Designing a nanobody against a Phyllobacterium transposase

Our target is an IS4/5 family DUF4096 transposase from Phyllobacterium, or possibly one domain of it: MRNRLQTFCPSKTVHSRIVNALWIEFGGTPWNMPPDWEPERAWARQLDLTLIPNLGPMSVAILDQWLAADDDDESDEGTERTGGAE

Our starting binder is this nanobody: QVQLVESGGGLVQAGGSLRLSCAASERISSISPMGWFRQAPGKEREFVAAINLRRGTTDYADSVKGRFTISRDNNKNTISLQMNSLKPEDTAVYYCAAYDLSRTSTDLDDNDHWGQGTQVTVSS

Predicted structure:
């Protein structure tokens, strides 16, 4: 998977900030985040990113680029990957 | 500037109940989540319960599930921890914690705020 959010971030620090903010918007806490949690694109597309605390304009731009990028489901094989974050 | 004011600690017999409260200062407009931690003598501080005030979700340590309930007071930045069926192993200093969403930080730990702690002692 080349289209992970981490790939769009200029640093691990920026990636961590974005993931932490989205985890809290998802309903988590900084004290219970799973070590490898990543946001699902389908869920993130439903958000108004401008309303999420602790996301500045650069983070919103990174997320917009990530959400606009194609993922694995463009193939003719029709593989569907729907993962519940819960 | 963030201040957390804890109350409700004390001495109780095993099987008893206590209710802890924590109020965040009114200068904090974007604190979420809030939660409770505890530390017994000679042990590391451990997670007890948290509530995500943006979504209303809760989380509990396995050792307290079914006995403790974290809740939000309506229209306030105040949370409570109802502690029922208390056991001697629940004896600890209980700390309120809050995550300040209004700060821009590159380190998640910089946004954490902690109360001074309140002693809970459960006797046999």
């Amino acid at each position: 998977m080349r289209n992970r959010l981490q790939t769009f971030c200029p640093s691990k620090t920026v990636h961590s900030r974005i993931v932490n903010a989205l985890w809290i918007e998802f309903g988590g806490t900084p004290w219970n985040m799973p070590p490898d949690w990543e946001p699902e694109r389908a869920w993130a597309r439903q958000l108004d990113l401008t309303l999420i605390p602790n996301l500045g304009p650069m983070s919103v731009a990174i997320l917009d680029q990530w959400l606009a990028a194609d993922d694995d489901d463009e193939s003719d094989e029709g593989t569907e990957r729907t993962g519940g974050a819960e | 500037q963030v201040q957390l004011v804890e109350s409700g600690g004390g001495l109780v017999q095993a099987g008893g109940s206590l209710r802890l409260s924590c109020a965040a200062s009114e200068r904090i407009s974007s604190i979420s989540p809030m939660g409770w931690f505890r530390q017994a003598p000679g042990k590391e501080r451990e997670f007890v319960a948290a509530i995500n005030l943006r979504r209303g979700t809760t989380d509990y340590a396995d050792s307290v599930k079914g006995r403790f309930t974290i809740s939000r007071d309506n229209n306030k930045n105040t949370i409570s921890l109802q502690m029922n069926s208390l056991k001697p192993e629940d004896t600890a200093v209980y700390y309120c914690a809050a995550y300040d969403l209004s700060r821009t930080s590159t380190d998640l730990d910089d946004n954490d705020h902690w109360g001074q702690g309140t002693q809970v002692t459960v006797s046999s």

Every structure and every change in binding here is predicted by computer, with nothing measured in the lab.

We begin with R55E in the binder's CDR2, numbering residues sequentially along each chain. The arginine rests against the target's E25 and G27. Applied to this binder, R55E is predicted to be detrimental to binding. The variant has no reliable placement on the target, perhaps because the new glutamate repels E25. The starting sequence remains our template, the best design so far, on which each new one is built.

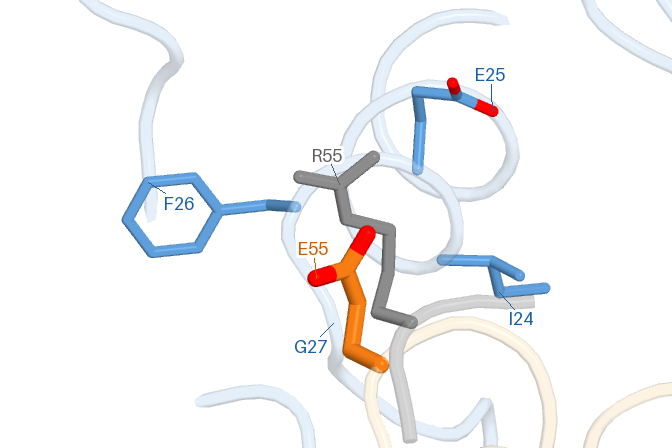
R55E beside target residues I24, E25, F26 and G27, with the old side chain in gray, the new one in orange and the target in blue. Dashes in these pictures mark polar contacts in a single prediction; the description keeps to bonds found in a majority of the models.

Now take P33Q in CDR1, where the proline touches the target's I24, T29, P30 and W31. With P33Q in place, the binder is expected to underperform the template. How it would dock is uncertain, but a flexible, polar amide may be a poor replacement for a ring against this largely nonpolar patch.

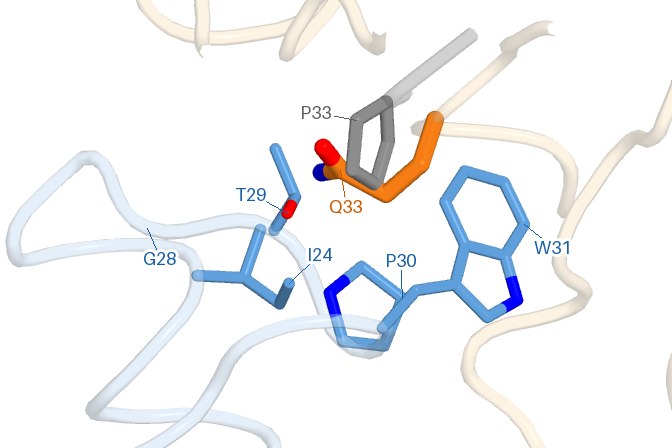
P33Q with target residues I24, G28, T29, P30 and W31.

P33H+T106P changes that same proline along with a CDR3 threonine that lies against the target's T13. In the prediction, the pair appears beneficial to binding, and it becomes the template. The binder shifts, with H33 against the target's T29, P30 and W31, and P106 against its N54 and G56. Binder F47 reaches target N32 and binder D59 gains a hydrogen bond to target T29, while binder N52 loses its bonds to the target backbone at I24 and G27. Histidine may preserve ring packing while proline stiffens the loop, but we cannot divide the credit.

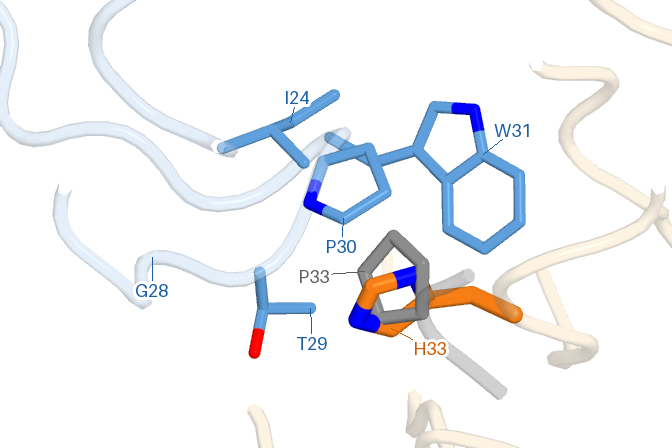
P33H with target residues I24, G28, T29, P30 and W31.

Consider D109V+D112Y, both in CDR3. The backbone of D109 hydrogen bonds to the target's R17, and D112 bonds to its W31. In the presence of these substitutions, predicted binding appears greatly diminished. No dependable complex emerges. Tyrosine may be too bulky to take over the bond to the tryptophan, although the valine could also be responsible.

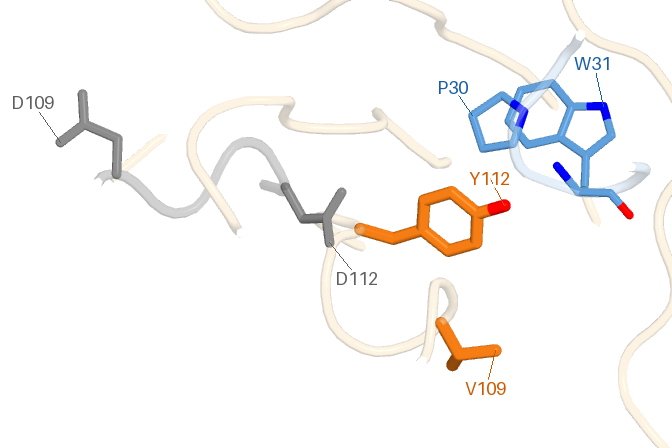
D109V+D112Y, shown with the target's P30 and W31.

Nearby we have S105D+D107L. The serine has no consistent partner, while D107 hydrogen bonds to the target's S59. We can flag this pair as probably indistinguishable from the template in modelled affinity, and it is not carried forward. D105 grazes the target's R17, L107 settles against its V14 and M58, and neighboring loop contacts rearrange. New nonpolar packing may roughly repay the lost hydrogen bonding.

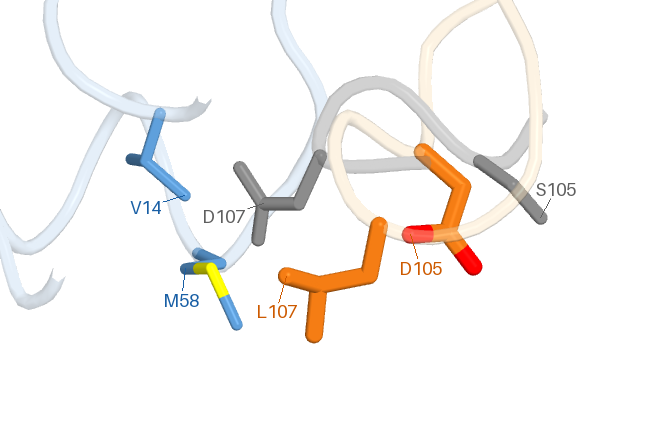
S105D+D107L with target residues V14 and M58, the old binder overlaid on the new pose.

Y99H changes a CDR3 tyrosine that spans the target's I24, P30 and W31. Applied to the template, it is predicted to weaken binding. Histidine keeps P30 and W31 but loses I24, and added packing between binder D112 and target W31 does not make up the difference. The smaller, more polar ring probably covers this hydrophobic surface less well.

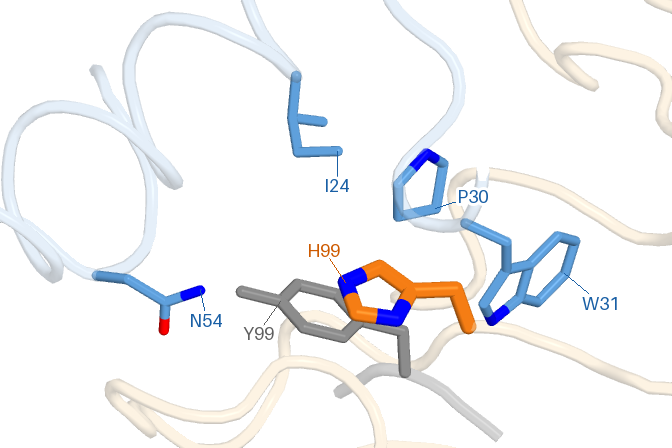
Y99H among target residues I24, P30, W31 and N54.

With D107R we return to the aspartate that bonds to the target's S59. With arginine in place, the binder is expected to fall short of the template. R107 finds no lasting partner, and binder P106 loses touch with target G56. The missing hydrogen bond may matter here because no new packing replaces it.

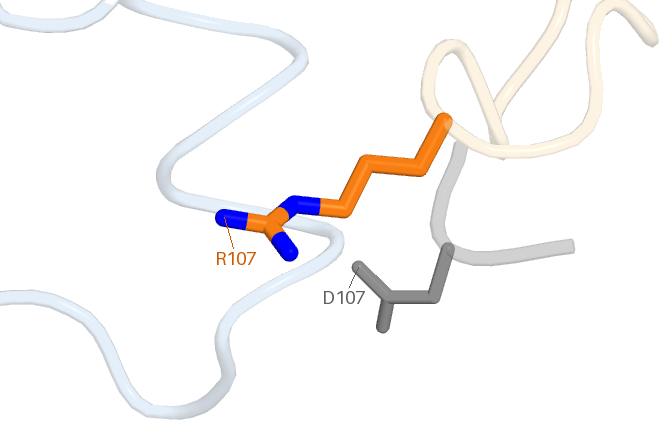
D107R, with the old binder overlaid on the new pose and no target residue near enough to draw.

What about Y99E? Again the substitution removes the ring lying across the target's I24, P30 and W31. As modelled, Y99E appears severely detrimental to binding. The binder cannot be placed with any certainty. A likely explanation is that glutamate offers little nonpolar surface, and its charge is costly to take out of water.

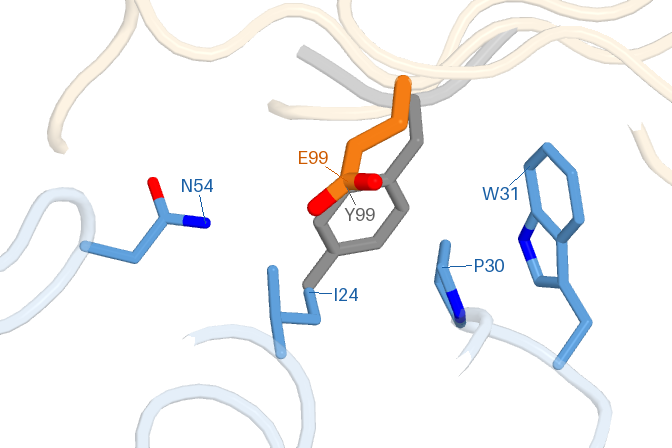
Y99E overlaid on the earlier design's pose, with target residues I24, P30, W31 and N54.

A98Y+Y99L puts leucine at that position and tyrosine one step earlier, where the alanine only brushes the target's W31. In the presence of this pair, computed binding appears much weaker. There is no trustworthy arrangement to inspect. Leucine may be unable to stand in for the broad ring, or the new tyrosine may not fit, and this design cannot tell us which.

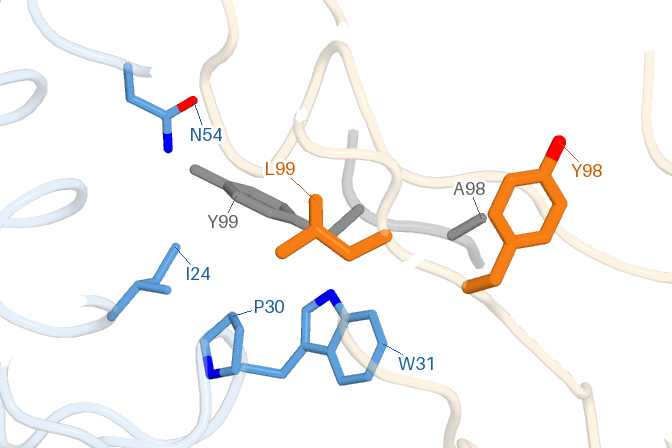
A98Y+Y99L with the target's I24, P30, W31 and N54.

Next comes T104G+D112T in CDR3. T104 makes no regular contact with the target, and D112 hydrogen bonds to target W31. We flag this design as probably tighter than the template in the prediction, and both substitutions are carried forward. T112 keeps the bond to W31 and also packs against it, while G104 lightly meets the target's R17 and N54.

The binder shifts again. Its R55 bonds to the backbone of target E25, its L101 backbone bonds to target N54, and its P106 leaves target G56 and meets T13. Binder D107 and N111 lose their bonds to target S59 and N54, respectively. Threonine's hydroxyl and methyl plausibly suit tryptophan's mixed character, and glycine may let the loop resettle, though neither substitution is tested alone.

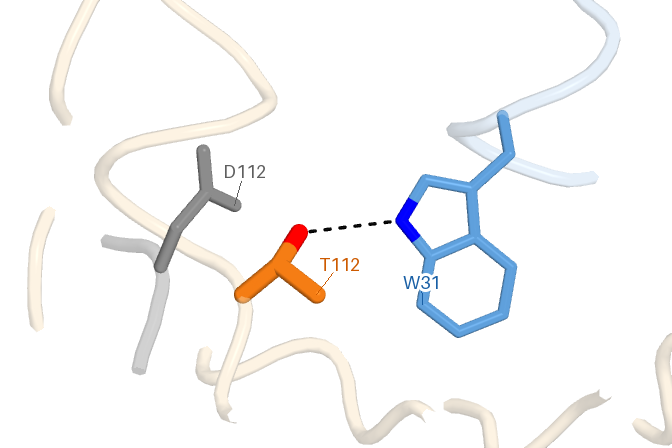
D112T beside the target's W31.

On this template, D107S replaces an aspartate that now has no stable partner on the target. Applied here, the substitution is predicted to harm binding. Serine finds no partner either, and binder L108 actually gains packing against target P30, so the contacts do not explain the result.

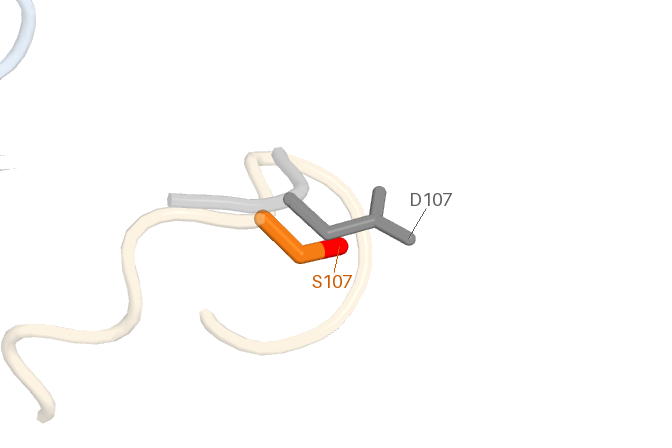
D107S, with no target residue close enough to be shown.

Y99M+G104R changes both the tyrosine covering the target's I24, P30 and W31 and the glycine skimming its R17 and N54. With these in place, the binder is expected to trail the template by a wide margin. Its position on the target is unresolved. Methionine lacks the flat ring, and arginine could crowd the loop or repel target R17, so either may contribute.

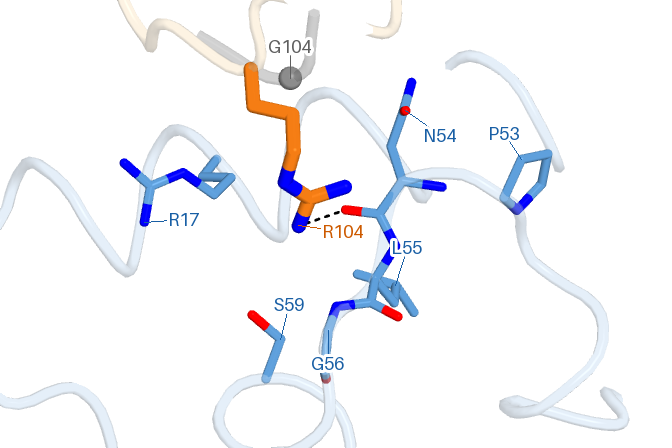
G104R with target residues R17, P53, N54, L55, G56 and S59.

G35W+G104E replaces two binder glycines, the first in CDR1 at the edge of the target's W31, the second just reaching its R17 and N54. In the calculation, the pair appears strongly detrimental to binding. We get no credible complex. Both sites may have little room for a side chain, although the effects cannot be separated.

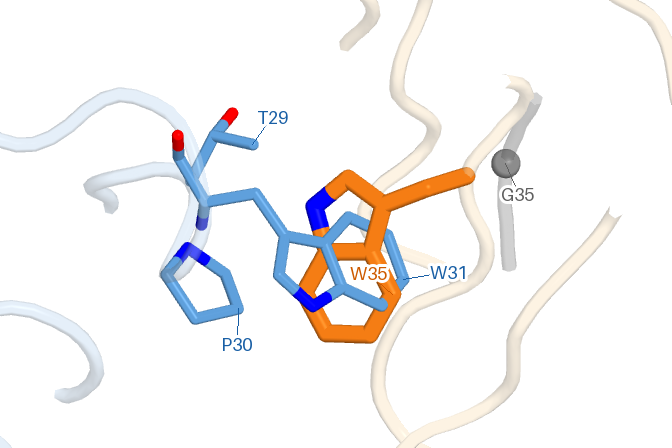
G35W overlaid on the earlier design's pose, with target residues T29, P30 and W31.

Now look at H33D+P106E. The histidine bonds to the backbone of target G28 and lies against T29, P30 and W31. The proline touches the target's T13, S16 and R17, and its backbone bonds to N20. In the presence of the two acids, predicted binding appears sharply reduced.

D33 keeps the same packing partners and bonds to target T29 in place of G28, while E106 retains only T13, now with a hydrogen bond. Some contacts form elsewhere, but target T29 loses its packing with binder F47 and its bond to binder D59. Burying charge and giving up contact along the target's helix are both plausible costs.

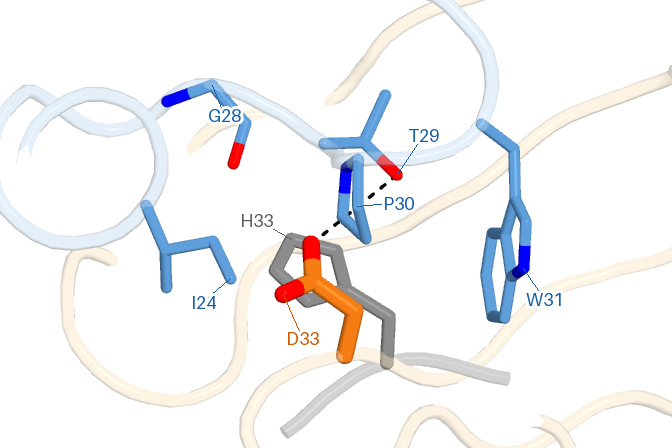
H33D with target residues I24, G28, T29, P30 and W31.

A97G removes a methyl group at the base of CDR3 that touches the target's W31. We flag it as probably no different from the template in predicted affinity, and the alanine stays. Glycine makes only faint contact with W31, which suggests that this methyl contributes little.

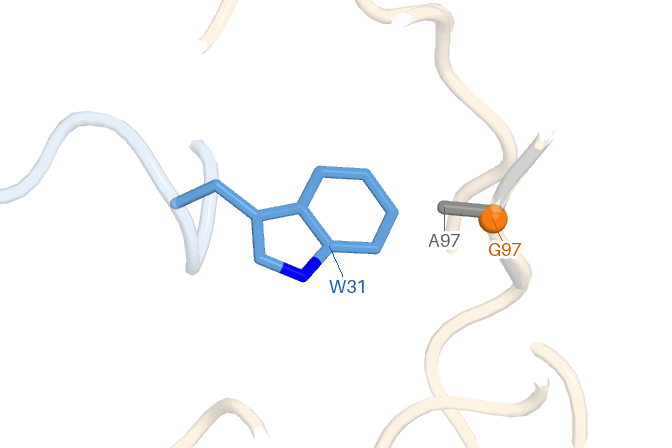
A97G next to the target's W31.

In CDR2, D59T replaces an aspartate that both touches and hydrogen bonds to the target's T29 and N32. Applied to this binder, D59T is predicted to be highly damaging to binding. Threonine keeps only the bond to T29. Binder F47 loses target T29 and N32, and binder L101 loses target P53. Gains elsewhere, including a salt bridge from binder R55 to target E25, do not compensate. The carboxylate seems to hold two parts of this target loop in a way that one hydroxyl cannot.

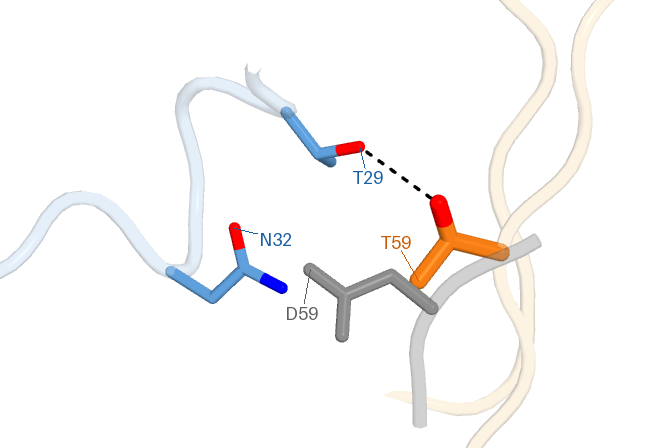
D59T with the target's T29 and N32.

L108I changes a CDR3 leucine that is only in glancing contact with the target's N20 and P30. With L108I in place, the binder is expected to outperform the template, and so it takes over that role. Isoleucine sits more fully against both residues, although binder D59 loses its packing with target N32. Branching closer to the backbone probably puts the same nonpolar bulk where this surface can use it.

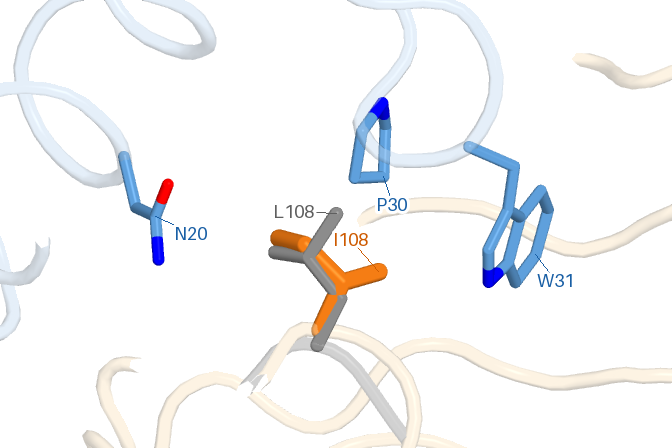
L108I with target residues N20, P30 and W31.

R55L takes us back to the CDR2 arginine, which now bonds to the backbone of target E25. In the prediction, R55L appears inconsequential for binding, and the template keeps its arginine. Leucine makes no persistent contact, while the backbone of binder G104 gains a bond to target R17. The arginine seems dispensable here, so the earlier glutamate result may owe more to the added negative charge.

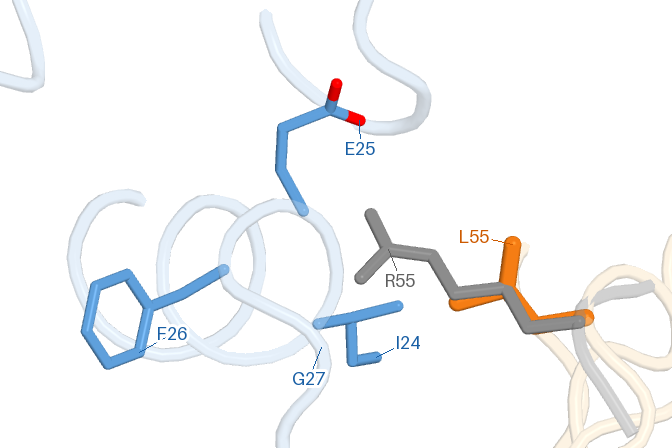
R55L beside target residues I24, E25, F26 and G27.

The best design overall is P33H+T104G+T106P+L108I+D112T. It is predicted to bind far better than the starting nanobody, with moderate confidence in the modelled interface.

Here is its sequence: QVQLVESGGGLVQAGGSLRLSCAASERISSISHMGWFRQAPGKEREFVAAINLRRGTTDYADSVKGRFTISRDNNKNTISLQMNSLKPEDTAVYYCAAYDLSRGSPDIDDNTHWGQGTQVTVSS

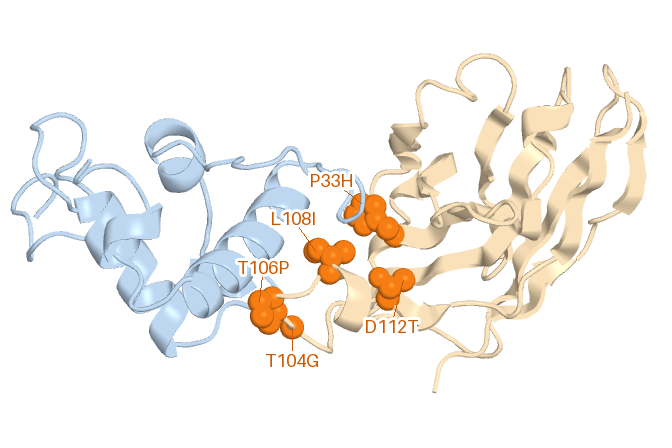
The whole final complex, with the target in pale blue, the binder in pale orange and the side chains that differ from the start as orange spheres.

So what does this target want from a binder? The predictions favor a close fit around its T29, P30, W31 and N32, together with nearby I24. Single substitutions make the clearest case for three binder positions: a broad aromatic tyrosine at 99 over the hydrophobic patch, an aspartate at 59 bonding to target T29 and N32, and an isoleucine at 108 against target N20 and P30. The binder's F37, F47 and A50 also surround target W31, though they are never varied.

With less certainty, because they arrive in pairs, the predictions favor a histidine ring at binder position 33, a threonine at 112 that both bonds to and packs against target W31, and glycine at 104 with proline at 106 to lay CDR3 along the target's helix. Glycine at 97 and leucine at 55 are tolerated without gain.

The predictions disfavor glutamate at binder positions 55 and 99, glutamine at 33, a smaller ring at 99 and threonine at 59. Paired substitutions also caution against acids at 33 and 106 and against large side chains at 35, 98, 104 and 112. Arginine and serine both fare worse than aspartate at 107, so even a position that ends up with no lasting target contact is not necessarily free to change.